Engineer: The target is a putative zinc-binding protein from an Omnitrophica bacterium.

Target sequence: MPIGNGETLIFTCAGASHVGQAANQAGVQLMHQQDGSLFCLAALTAEIPEKTARTRAAGVLVAIDGCEDHCCRRALERAGFVPSVHVVATDIGILKKPDKPHMGEDVHRIVQKVQAGLHALVR

Starting minibinder: SRRRRRRNRREMRRLLRRLQDKVFARLRRMRREGEIDEDELDELFWDVEDVIDQMARAFAKATLSQQRNMIEQVKRLIAAVP

In silico complex, binder last:
């Protein structure tokens, strides 16, 4: 029964940059909207057994990166996981260093892109 | 081993094609039903192709144990697509 009903786990780049912070805030908002559970990427890189096992059992893995370095996706891949939905803030036009930060608007755009990906695959 | 890797590679290639075909069929239904427009459909086609490509590249670099896990992940995704 886990197929189709498994957890959706959301991993984010939580870097100090605008796009890293927007990615993390988007993950928090998705959790509050019940689109998935925000999960700890650091736990996978630290090889915490319980968190690794829960990730292995998940139905959908979402990776939200801030920029083209794809740190979130790369960390997941090194741990042996493949994101099912991958959103990169800079790929959807969010500026890495905006002159006038529009954090709320940027977060909303990331959330919408993740929701579209989830809708396309499993919803 | 080399034999197991070849078998895993063949299976994953088949599964990724099935996943892509199933998702594309769903996206076309969503377009017909007005849930997305033509521009959104095109964007999602590219996004799905990119994810499929990422999965194939990660799979090629994976250990045998990781390959089995990735195969199971893709099987679950295929089953979950409406």
């Amino acid at each position: 029964m886990p197929i189709g009903n498994g957890e959706t786990l959301i991993f984010t780049c939580a870097g100090a940059s605008h796009v890293g912070q927007a990615a993390n805030q988007a993950g928090v908002q998705l959790m509050h909207q019940q689109d998935g559970s925000l999960f700890c990427l650091a736990a996978l890189t630290a090889e915490i057994p319980e968190k690794t096992a829960r990730t292995r059992a998940a139905g959908v893995l979402v990776a939200i990166d801030g920029c083209e370095d794809h740190c979130c996706r790369r960390a997941l891949e090194r741990a042996g996981f493949v994101p099912s939905v991958h959103v990169v803030a800079t790929d959807i036009g969010i500026l890495k260093k905006p002159d006038k930060p529009h954090m709320g608007e940027d977060v909303h755009r990331i959330v919408q892109k993740v929701q579209a990906g989830l809708h396309a695959l499993v919803r | 081993s080399r034999r197991r890797r070849r078998r895993n590679r063949r299976e994953m290639r088949r599964l990724l094609r099935r996943l892509q075909d199933k998702v594309f069929a769903r996206l076309r239904r969503m377009r017909r039903e007005g849930e997305i427009d033509e521009d959104e459909l095109d964007e999602l086609f590219w996004d799905v192709e990119d994810v499929i490509d990422q999965m194939a590249r990660a799979f090629a670099k994976a250990t045998l144990s990781q390959q089995r896990n990735m195969i199971e992940q893709v099987k679950r995704l295929i089953a979950a697509v409406p």

Analyst: All structures and outcomes here are computed, so they are plausible but unmeasured.

Engineer: Binder Gln66 and Met70, on helix 3, rest against target Gly80, with Met70 also reaching Val82. What happens to predicted binding with Q66F and M70F?

Analyst: It likely drops sharply, and no reliable pose emerges. Two rigid rings may fit poorly where flexible chains lay close to the target backbone, though neither can be blamed alone.

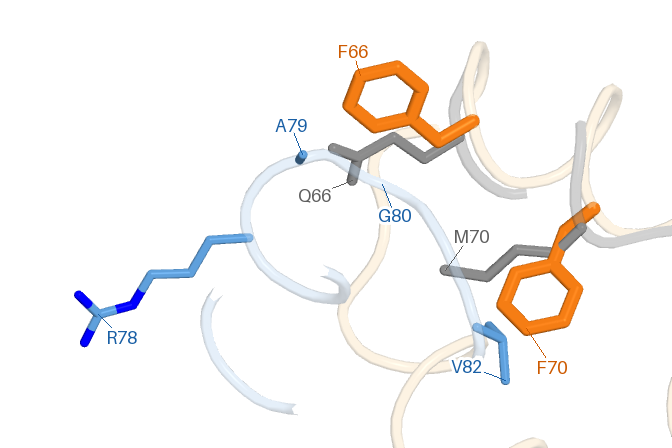
Q66F and M70F overlaid on the earlier pose near target Gly80 and Val82, with old side chains gray, new ones orange and target residues blue. Only one of the repeated predictions is pictured each time, with dashes for its possible hydrogen bonds; the text counts only contacts that most of the models share.

Engineer: Assume R68E and Q73T are introduced. Binder Arg68 has no stable contact, while Gln73 grazes target Leu61 and Gly80 through Val82. Is binding predicted to drop?

Analyst: Yes, steeply, and the binder's placement becomes uncertain. Threonine is shorter and less suited to helices, but the charge reversal could also contribute.

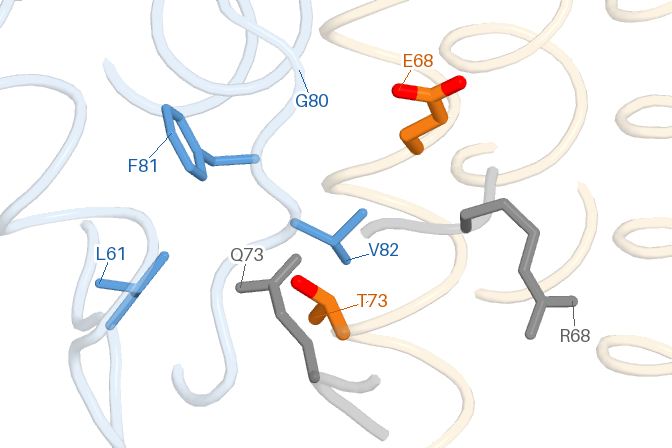
R68E and Q73T, with target Leu61, Gly80, Phe81 and Val82.

Engineer: Binder Arg26, on helix 1, hydrogen-bonds to the backbone of target His119 and Arg123. How does R26F compare with the working design?

Analyst: It probably underperforms by far, with no dependable pose. Phenylalanine's ring cannot donate hydrogen bonds, which likely costs an anchor at the target's C-terminal end.

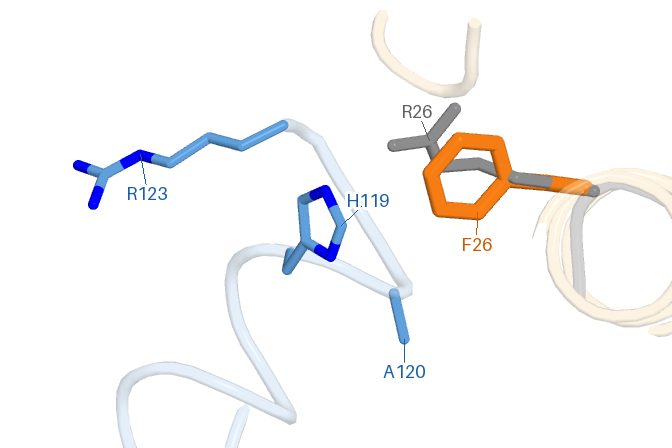
R26F overlaid on the earlier pose, near target His119, Ala120 and Arg123.

Engineer: Binder Asn69 lies against target Arg56, and binder Leu77 against target Ser84. If we make N69Y and L77E, do we lose predicted affinity?

Analyst: Yes, it is expected to fall heavily, and the complex is poorly defined. Tyrosine may be too bulky, or glutamate's charge may be costly to bury.

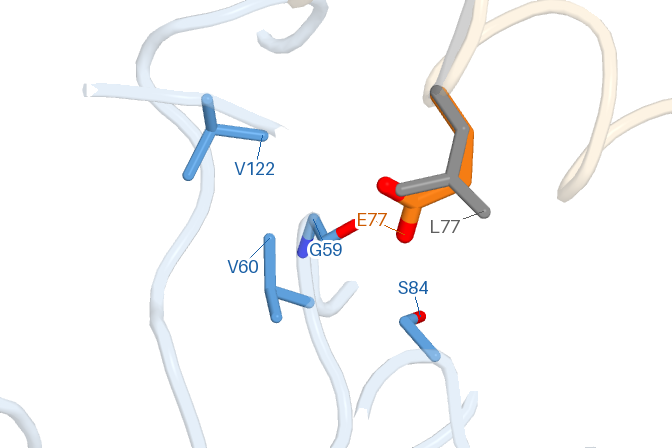
L77E overlaid on the earlier pose, near target Gly59, Val60, Ser84 and Val122.

Engineer: Binder Ala80, late in helix 3, brushes target Gly4, Leu121 and Val122. What happens to modelled binding with A80P?

Analyst: It likely goes down, though less dramatically, and the pose is again doubtful. Proline lacks the backbone NH a helix uses, so it may distort the binder's end.

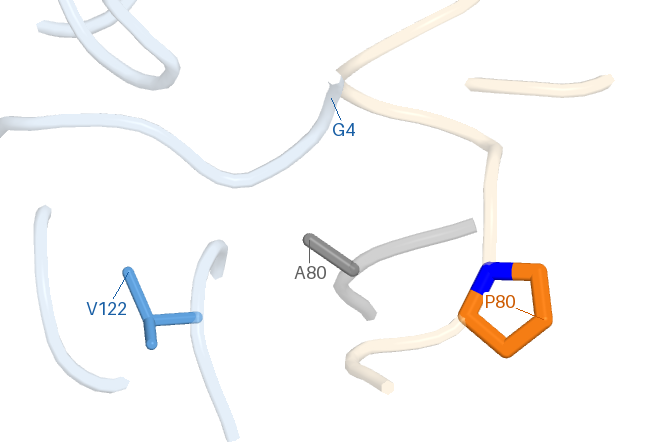
A80P, with target Gly4 and Val122.

Engineer: Assume Q54L and P82M. Binder Gln54, on helix 2, touches target Arg73 and hydrogen-bonds to His86; the binder's terminal Pro82 meets target Val122. Is binding predicted to drop?

Analyst: Yes, it is predicted to drop a long way, with no clear docking. Leucine cannot keep the His86 bond, a plausible cause, but methionine's share is unknown.

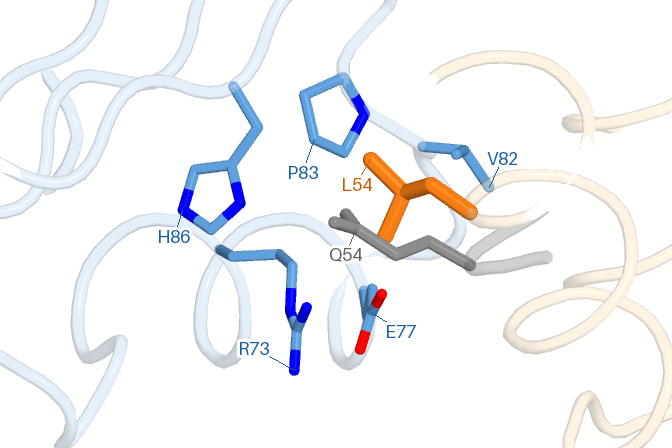
Q54L, with target Arg73, Glu77 and His86.

Engineer: How does Q73R alone compare with the working design, where binder Gln73 skims target Leu61 and the Gly80 to Val82 loop?

Analyst: It probably does far worse, and has no trustworthy pose. Even a light contact can matter: this spot may accommodate glutamine's size and neutral amide better than a long, charged chain.

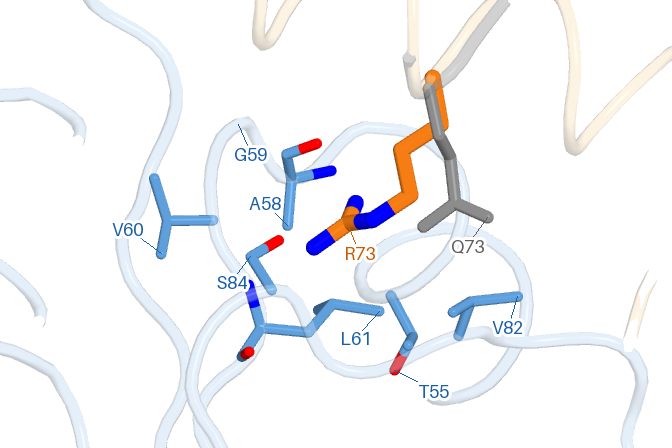
Q73R overlaid on the earlier pose, near target Ala58, Leu61, Val82 and Ser84.

Engineer: If we make L77F, replacing the binder leucine beside target Ser84, do we lose predicted affinity?

Analyst: Yes, computed affinity falls greatly and the arrangement is unresolved. Phenylalanine is hydrophobic too, so leucine's size and shape seem to count.

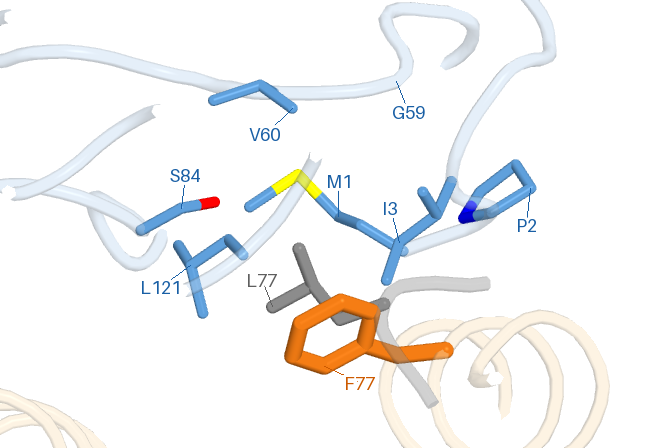
L77F, with target Gly59, Val60, Ser84 and Leu121.

Engineer: Binder Lys61, on helix 2, has no lasting target contact, and binder Pro82 leans on target Val122. What happens to modelled binding with K61E and P82A?

Analyst: It likely goes up substantially, so this becomes the working design. Glu61 stays off the target, while Ala82 forms a backbone-to-backbone hydrogen bond with target Leu121. Replacing proline supplies an NH, which may enable that bond. Glu61 might also help by trimming the binder's positive charge, so the credit cannot be divided.

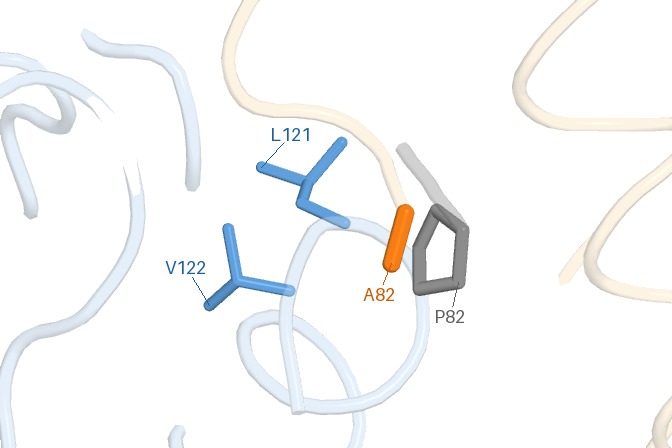
P82A, with target Leu121 and Val122.

Engineer: Assume R26S and D47Y. Binder Arg26 now bonds to the backbone of target His119, Ala120 and Val122, and binder Asp47 forms a salt bridge with target Lys113. Is binding predicted to drop?

Analyst: Yes, severely, leaving no credible pose. Serine probably cannot reach that backbone, and tyrosine lacks the charge for a salt bridge; either could be responsible.

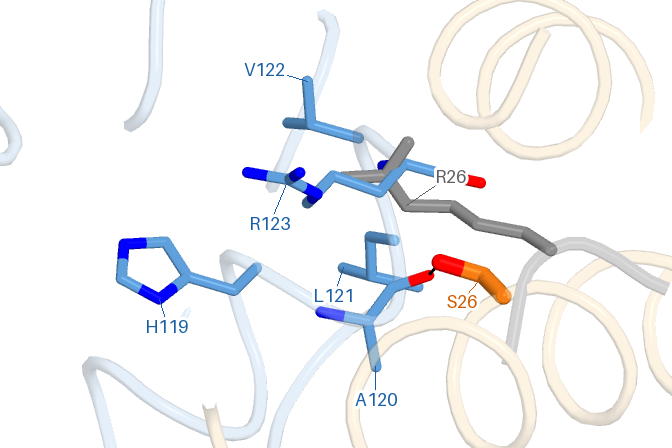
R26S, with target His119 through Arg123.

Engineer: Binder Ala79, on helix 3, just brushes target Asn5. How does A79R compare with the working design?

Analyst: It probably underperforms badly, without a settled pose. So faint a contact doesn't explain that result.

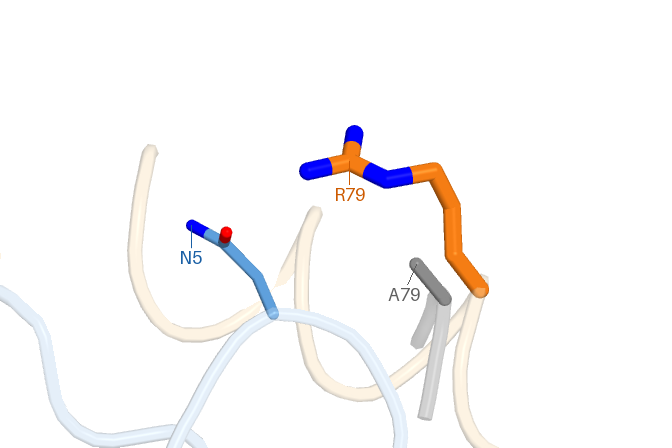
A79R, with target Asn5.

Engineer: Binder Asn69 now hydrogen-bonds to target Arg56. If we make N69G, do we lose predicted affinity?

Analyst: Yes, a large loss is expected, and the docking is unreliable. Glycine removes the bonding amide and may loosen helix 3. The earlier tyrosine design also lacked that amide.

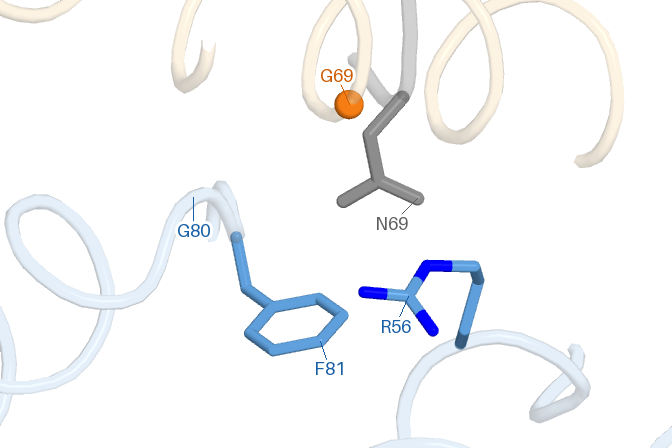
N69G, with target Arg56, Gly80 and Phe81.

Engineer: Binder Leu27 sits against target Ala120, and binder Gln73 now touches target Val82 and hydrogen-bonds to its backbone. What happens to modelled binding with L27I and Q73L?

Analyst: It likely plunges, with no convincing placement. Leucine cannot make that bond, and threonine and arginine may have lacked the right geometry. Isoleucine's different branching could matter too.

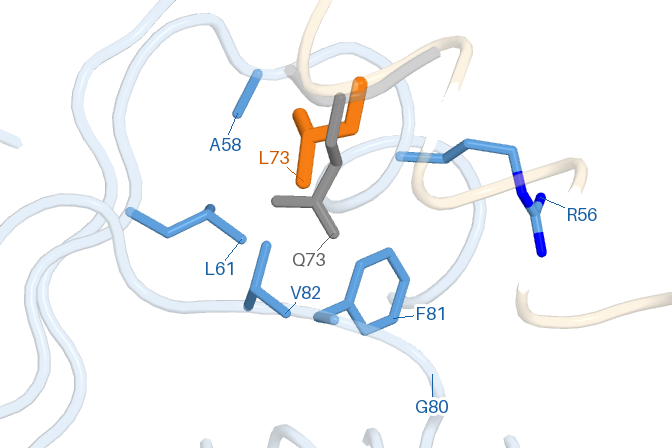
Q73L overlaid on the earlier pose, near target Leu61, Gly80, Phe81 and Val82.

Engineer: Assume V51Q. Binder Val51, on helix 2, touches target Ser84. Is binding predicted to drop?

Analyst: No, it's predicted to rise markedly, making this the working design. Gln51 keeps the Ser84 contact and hydrogen-bonds to the backbone of target Pro83 and His86. Its longer side chain and amide, both donor and acceptor, apparently satisfy backbone groups that valine could not.

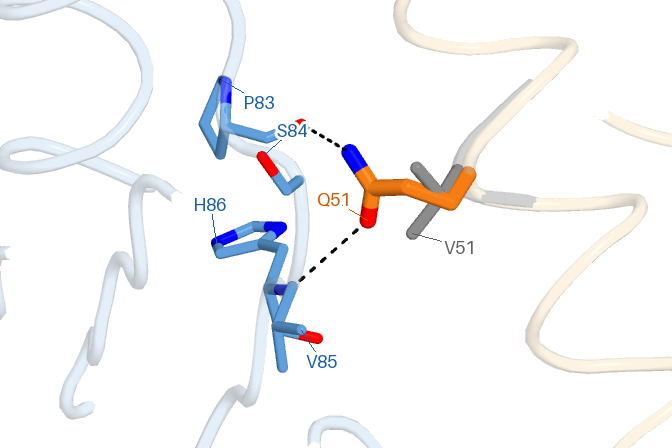
V51Q, with target Pro83, Ser84, Val85 and His86.

Engineer: In this background, binder Ala79 has no persistent target contact. How does A79R compare with the working design?

Analyst: It probably about matches it, so alanine stays. Arg79 touches target Ile3 without evident benefit. The same mutation was very costly before V51Q, suggesting that a better anchored interface tolerates more at its edge.

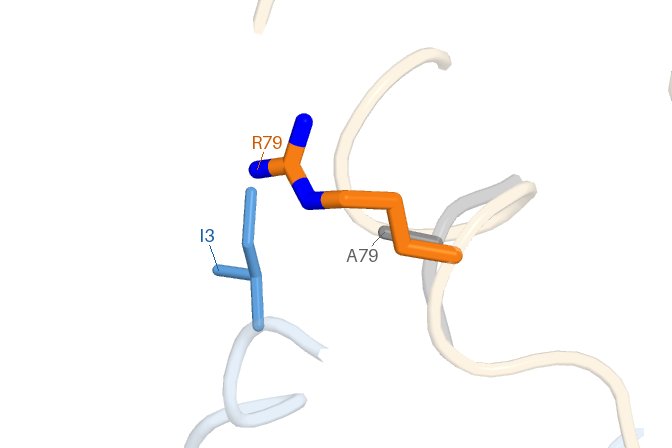
A79R, with target Ile3.

Engineer: Binder Ala60, on helix 2, has no regular contact with the target. If we make A60L, do we lose predicted affinity?

Analyst: No, affinity is expected to hold about level, and the mutation is not kept. Leu60 doesn't engage the target either, which probably explains the small difference.

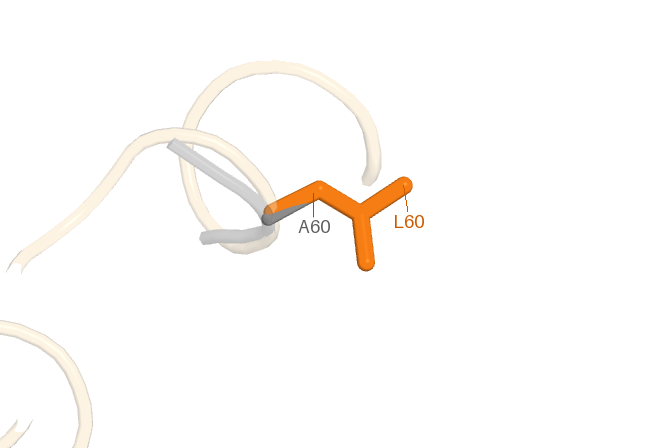
A60L, with no target residue near enough to draw.

Engineer: Which design is best overall?

Analyst: The one carrying V51Q, K61E and P82A. It is predicted to bind far better than the start, with a confidently modelled interface.

Final sequence: SRRRRRRNRREMRRLLRRLQDKVFARLRRMRREGEIDEDELDELFWDVEDQIDQMARAFAEATLSQQRNMIEQVKRLIAAVA

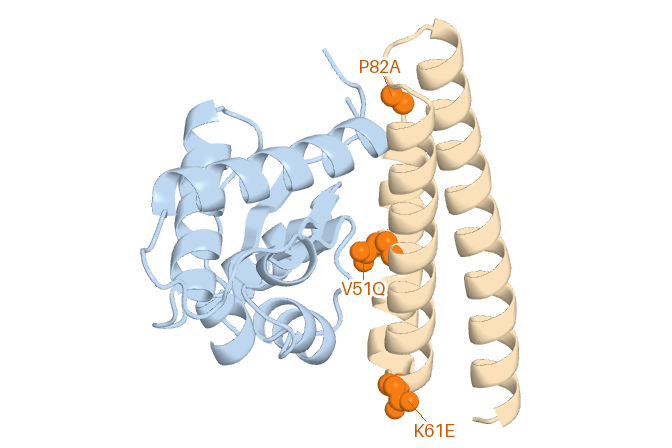
The final complex, with the target pale blue, the binder pale orange and side chains that differ from the start as orange spheres.

Engineer: What does this target want from a binder?

Analyst: The predictions favor hydrogen bonds to its exposed backbone. Along target Arg78 to His86, these come from neutral amides: binder Gln51, Gln66, Asn69 and Gln73. Binder Asn69 also bonds to target Arg56, and binder Gln54 to target Arg73 and His86. At the target's C-terminal end, they favor arginine at binder position 26 and a free backbone NH at 82, though Ala82 only appeared together with Glu61.

Hydrophobic contact comes from binder Val23, Leu27, Met30 and Leu44 along the target's last helix, and Met55, Met70 and Leu77 around target Val82 and Ser84. Acidic binder Glu43 and Asp47 pair with target Lys113. Many of these were never varied alone.

The predictions argue against aromatic rings at binder positions 26 and 77, and less certainly at 47, 66, 69 and 70. They also disfavor proline at 80, glycine at 69 and replacing Gln73.